The target is 2-amino-4-hydroxy-6-hydroxymethyldihydropteridine diphosphokinase from Pseudoxanthomonas.

Target sequence: MSTETYRYILLLGSASSPVAEAGESRREQQLRRARDLLKQRGKVLARSGVVHADSVVPGDGDRYVNQALLFASSLPREAFGAWLKTLEQRLGRGEGEGACAIDIDLVGECDAQGRMLWENAGKLEHALFRELVGRVVRR

Starting nanobody, numbered sequentially along the chain: QVQLVESGGGLVQAGGSLRLSCAASGISDSLTFAAWYRQDPGKQRALVARISGDGSTGYDDSVKGRFTISRDNAKNTVHLQMNSLKPEDTAVYYCNALFEESRILYWGQGTQVTVSS

Computed backbone of the complex, before any changes:
């Protein structure tokens, strides 16, 4: 019996100062922690690759990472959105090593064939975000 | 090392046209996503036009009908055709691009466009 009835599209984002590391950055670690928490109440059906970007603001030293997810949940939209807000709060309280800004944005929903049922048009005006969403729904 | 190089900027009279190019070097991966941004002094870079991996395009309202973004897959190059230029189009224009397997959004160095009245 399937427990997933909704297919949500999420945009994850994290920012922090650069740190030289041999492996996964703090920003990537935050995205991983977010995915791990999400999996407690649903399933990641697909994900884009993680994309690293510098700020568009000159002189801003922060580095950014973004990733889109296709996520199956039994929660309807309003309850799902409220739950995402609690996850952001938990991650923002530093419940892992290193504090990094984290966003978990609910930006749309699609059917089993990848057709968009609705989308957050304001969020998807951002060119990179539109591309990452396309990568997870075109699968 | 990957580099994006913009070209085609310069000085032009109002009503004129320019064609900006953004060419990638140092990478054999296919270009899939690109965008052009403009930067005014003291402001963040603002989106002008984008082209996605599936070929769809988007434009800022102020340039719709005047600017056209296109991609040349054979040359890993993106273009911005700028027609009916106005003095308010004066800015530094930057491209960025993502490649099929790349994990990094690359930025160009910028090219100046100056439109005189």

Nothing here has been measured: every structure and every outcome is a computational prediction.

## Variant 1: R50K

What happens when the binder's Arg50, in CDR2, becomes lysine? R50K underperforms in silico, so the starting design remains the reference, the best design so far. The substitution keeps the positive charge, but neither design has a reliably predicted position on the target, so contacts cannot explain the difference.

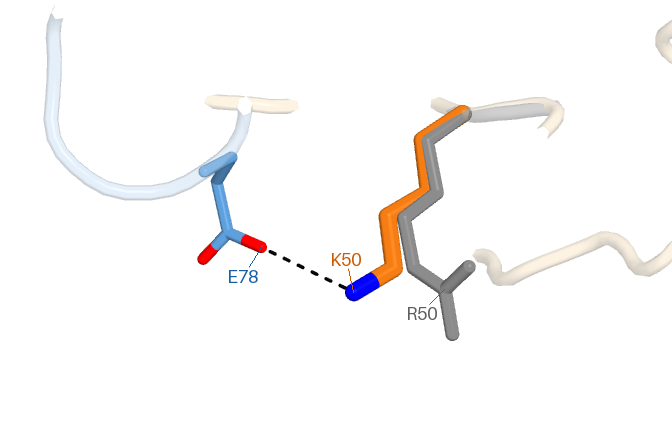
R50K near target Glu78, with the old binder laid onto the new pose, the old side chain in gray, the new one in orange and target residues in blue. Dashes in these pictures mark polar contacts in a single prediction; some don't hold up in repeat predictions, and the text doesn't count them.

## Variant 2: R50N

How does a shorter, neutral asparagine fare at the same position? R50N is computed to be unfavorable, and Arg50 stays. The binder's placement is still uncertain, which leaves no sound structural explanation.

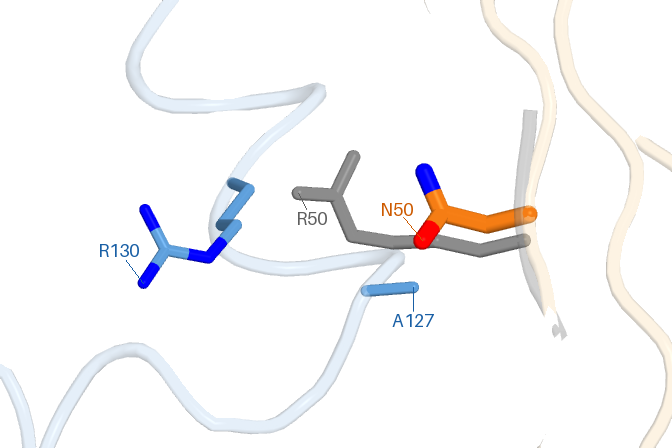
R50N with target Ala127 and Arg130.

## Variant 3: F33Y

What does adding a hydroxyl to the binder's Phe33, in CDR1, do? F33Y is inferior by the score and is dropped. With either ring, the modelled complex is too uncertain for its contacts to be interpreted.

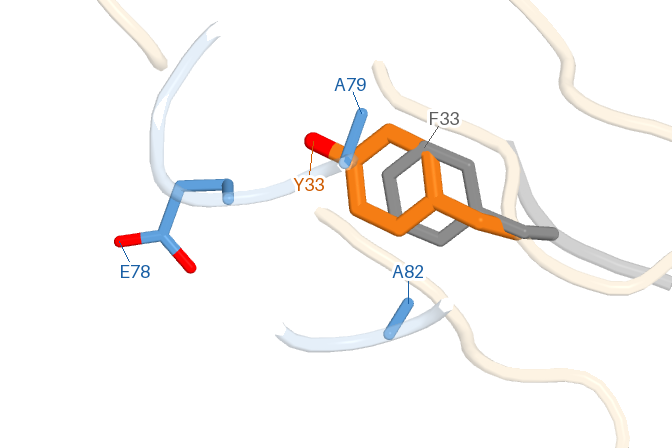
F33Y with target Glu78, Ala79 and Ala82, the old binder laid onto the new pose.

## Variant 4: G53S

What follows when the binder's Gly53, in CDR2, becomes serine? G53S outperforms the starting design in silico and becomes the reference. The binder now takes up a well-defined position, in which Ser53 hydrogen-bonds to target Glu131 through both backbone and side chain, and also to target Arg138. A small hydroxyl can both donate and accept hydrogen bonds, which probably suits this helical surface of mixed charge.

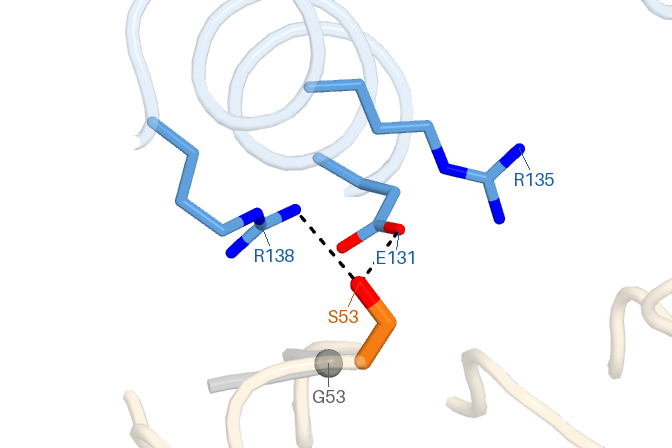
G53S with target Glu131, Arg135 and Arg138.

## Variant 5: L98G

How does the design respond when its CDR3 residue Leu98 becomes glycine? L98G is predicted to destabilize the complex severely, so Leu98 stays. The leucine rests against Val51 on a target strand, and without it the binder can no longer be placed reliably. Lost hydrophobic contact and a more flexible backbone may both contribute.

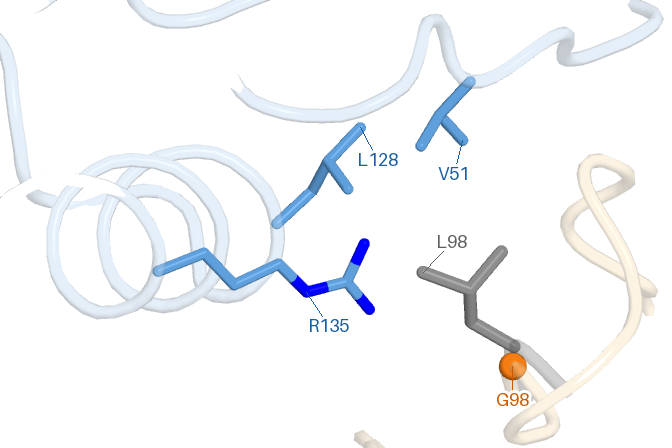
L98G with target Val51, Leu128 and Arg135.

## Variant 6: F33W

What is the effect of tryptophan at binder position 33? F33W is far inferior by the score and is discarded. In the reference, Phe33 lies against Ala127, Leu128 and Glu131 of the target helix, whereas the variant has no dependable binding mode. The double ring may be too large for this space.

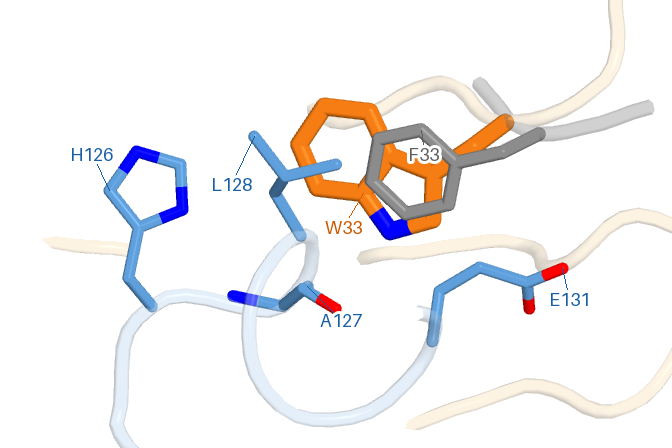
F33W with target His126, Ala127, Leu128 and Glu131.

## Variant 7: L98T

How does threonine compare with the binder's Leu98? L98T is computed to be strongly unfavorable, and the reference stands. As with glycine, the arrangement that sets Leu98 against target Val51 gives way to an uncertain one. Since threonine is shorter and more polar than leucine, the two results together suggest a need for hydrophobic reach.

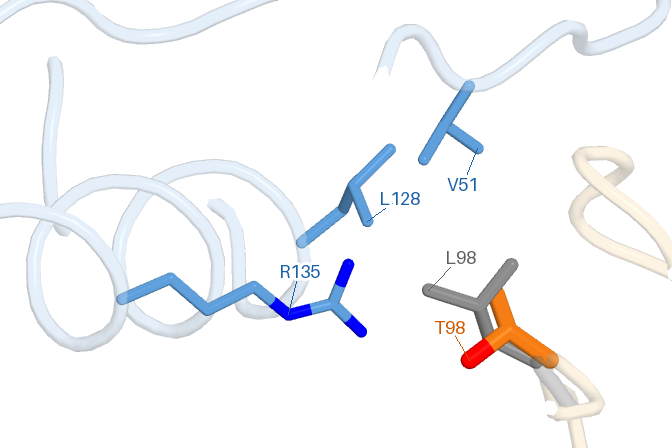
L98T with target Val51, Leu128 and Arg135.

## Variant 8: I104H

What comes of replacing the binder's Ile104, in CDR3, with histidine? The I104H variant is predicted to bind more tightly, making G53S + I104H the reference. Isoleucine only grazes target His52, while the new histidine settles against it, perhaps because a flat ring fits better beside another ring. The gain comes even though binder Arg103 loses its contact with target Gly49.

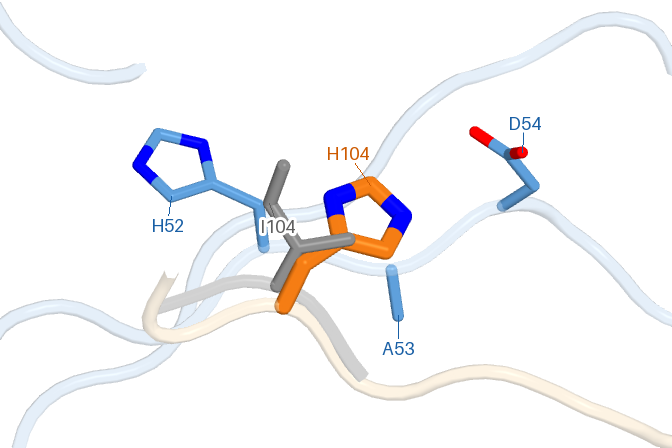
I104H with target His52, Ala53 and Asp54.

## Variant 9: F33I

What if the binder's Phe33 becomes isoleucine? F33I underperforms in silico and is not kept. Ile33 still meets target Leu128 and Glu131 but no longer reaches Ala127. Elsewhere, binder Thr32 loses a hydrogen bond to target Arg135, and binder Leu47 loses contact with Ala127. A side chain that branches next to the backbone may cover this helix less well.

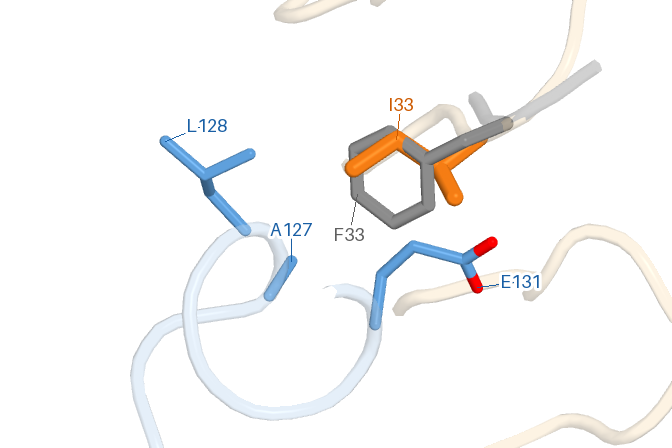
F33I with target Ala127, Leu128 and Glu131.

## Variant 10: F33L

How does leucine, an isomer of isoleucine, fare in place of Phe33? F33L is predicted to stabilize the complex, and the reference becomes F33L + G53S + I104H. Leu33 retains the ring's contacts with target Ala127, Leu128 and Glu131. Binder Arg103 regains target Gly49, while binder Leu47 parts from Ala127.

Because position 33 keeps the same partners, its contacts alone do not explain the gain. Leucine may fit the patch more comfortably than a rigid ring while covering more of it than isoleucine.

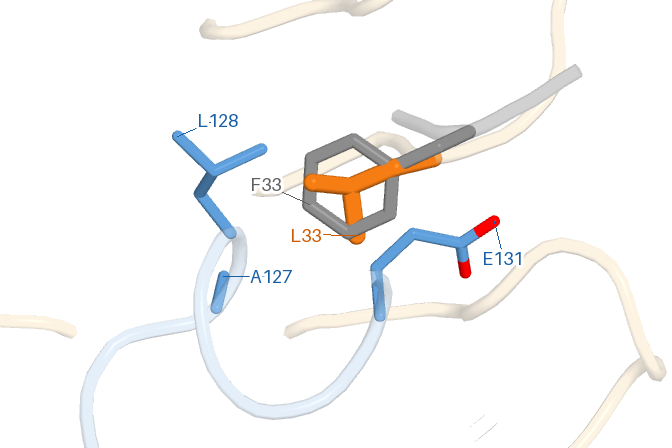
F33L with target Ala127, Leu128 and Glu131.

## Variant 11: S52T

What does an extra methyl group do at the binder's Ser52, in CDR2? S52T is about level with the reference by the score, so serine stays. Threonine turns a glancing approach to target Arg130 and Glu131 into closer packing, but binder Arg103 loses its contact with target Gly49. Added contact at one position need not improve the whole complex.

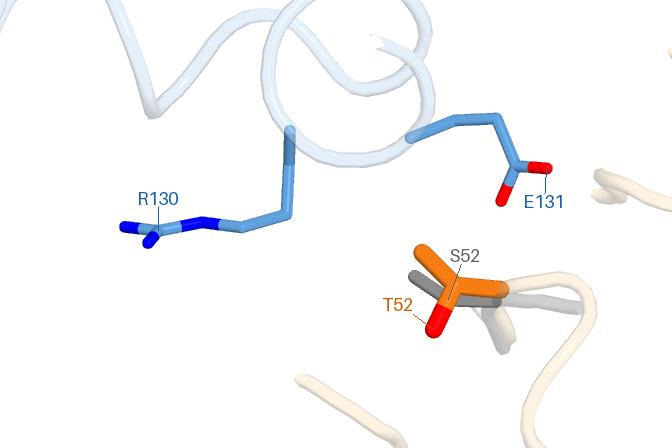
S52T with target Arg130 and Glu131.

## Variant 12: L33N

What happens when the binder's Leu33 becomes asparagine? The L33N variant is predicted to bind much more weakly, and Leu33 is retained. Leucine covers target Ala127, Leu128 and Glu131, but with asparagine the binder's position becomes unclear. The two side chains are similar in size and shape, so the likely problem is a polar amide facing a largely nonpolar patch.

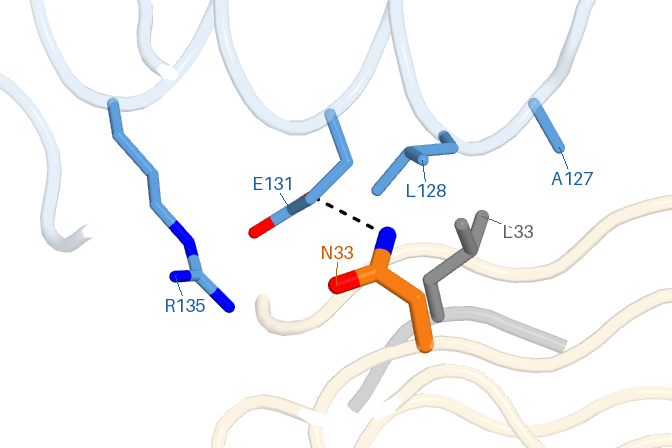
L33N with target Ala127, Leu128, Glu131 and Arg135.

## Variant 13: E100R

What is the result of reversing the charge of the binder's Glu100, in CDR3? E100R underperforms by a wide margin in silico and is set aside. Glu100 forms a salt bridge with target Arg135, whereas Arg100 finds no lasting partner, and the contact between binder Arg103 and target Gly49 also disappears. Replacing attraction with repulsion near Arg135 is a plausible cause.

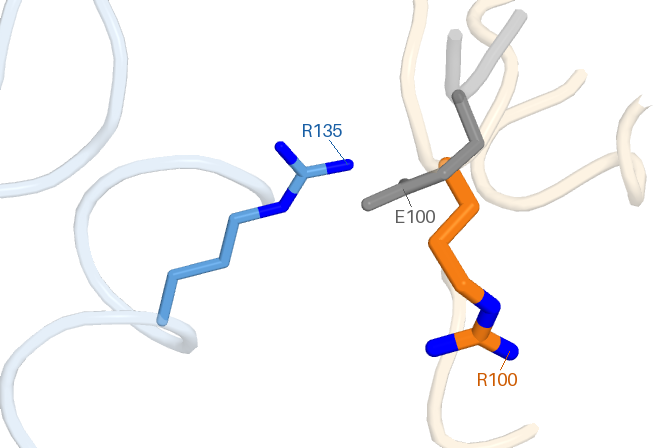
E100R with target Arg135.

## Variant 14: S53K

How does lysine compare with the binder's Ser53? S53K is computed to be highly unfavorable, so serine remains. The backbone and side-chain hydrogen bonds to target Glu131 vanish, and lysine makes no persistent contact despite that glutamate's opposite charge. The salt bridges from binder Asp54 to target Arg138 and from binder Glu100 to target Arg135 are lost too, as is binder Arg103's contact with Gly49. A long, positive side chain probably fits poorly so near the target's arginines.

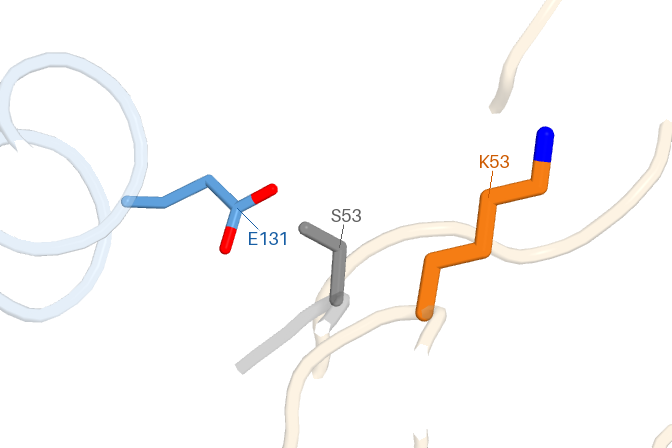
S53K with target Glu131.

## Variant 15: R103M

What follows when the binder's Arg103, in CDR3, becomes methionine? R103M is superior by the score and joins the reference. Both residues touch target Gly49 and make a backbone-to-backbone hydrogen bond with target His52, but methionine also lies along Val50 and Val51. Its flexible, uncharged side chain seems better matched to these valines. Binder Ser53 also recovers its hydrogen bond to target Arg138, which had lapsed since variant 4.

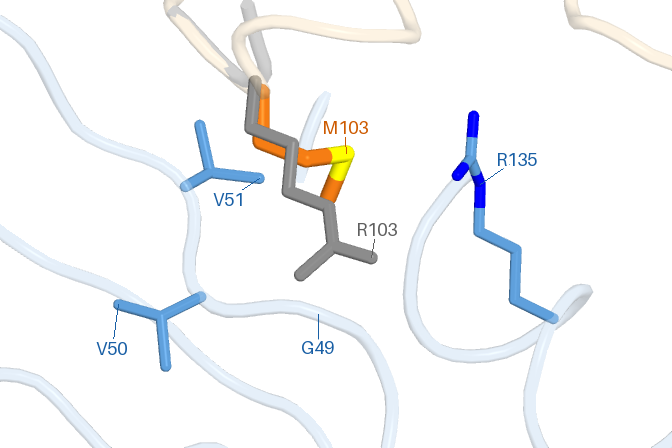
R103M with target Gly49, Val50, Val51 and Arg135.

## The resulting design

The best design overall is F33L + G53S + R103M + I104H. It far outperforms the starting nanobody in silico, and its interface is predicted with confidence.

Final sequence: QVQLVESGGGLVQAGGSLRLSCAASGISDSLTLAAWYRQDPGKQRALVARISSDGSTGYDDSVKGRFTISRDNAKNTVHLQMNSLKPEDTAVYYCNALFEESMHLYWGQGTQVTVSS

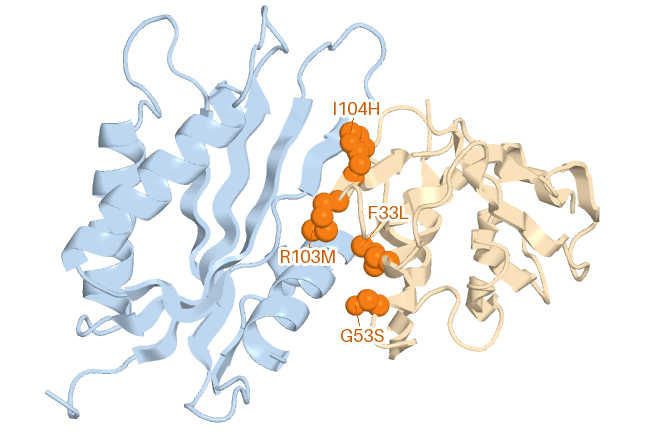
The whole final complex, with the target in pale blue, the binder in pale orange and the side chains that differ from the start as orange spheres.

## What this target wants from a binder

Against the target helix, the predictions favor a medium-sized hydrophobic residue at binder position 33, with leucine the best of those tried, and a small hydrogen-bonding serine at 53, facing Glu131 and Arg138. The binder's acidic Asp54 and Glu100 pair with target Arg138 and Arg135, respectively, though only Glu100 is tested by substitution.

Along the target strand, they favor leucine at 98 and methionine at 103 for nonpolar contact around Val51, and histidine at 104 against His52 and Ala53. The backbones of binder residues 103 and 105 hydrogen-bond to that of target His52. The framework also takes part in the model, although no variant probes it: binder Tyr37 hydrogen-bonds to the backbone of target Ala127, and binder Arg45 and Trp107 meet target Val56.

The predictions argue against larger rings, isoleucine or a polar amide at 33, glycine or threonine at 98, and long, positively charged side chains at 53 or 100.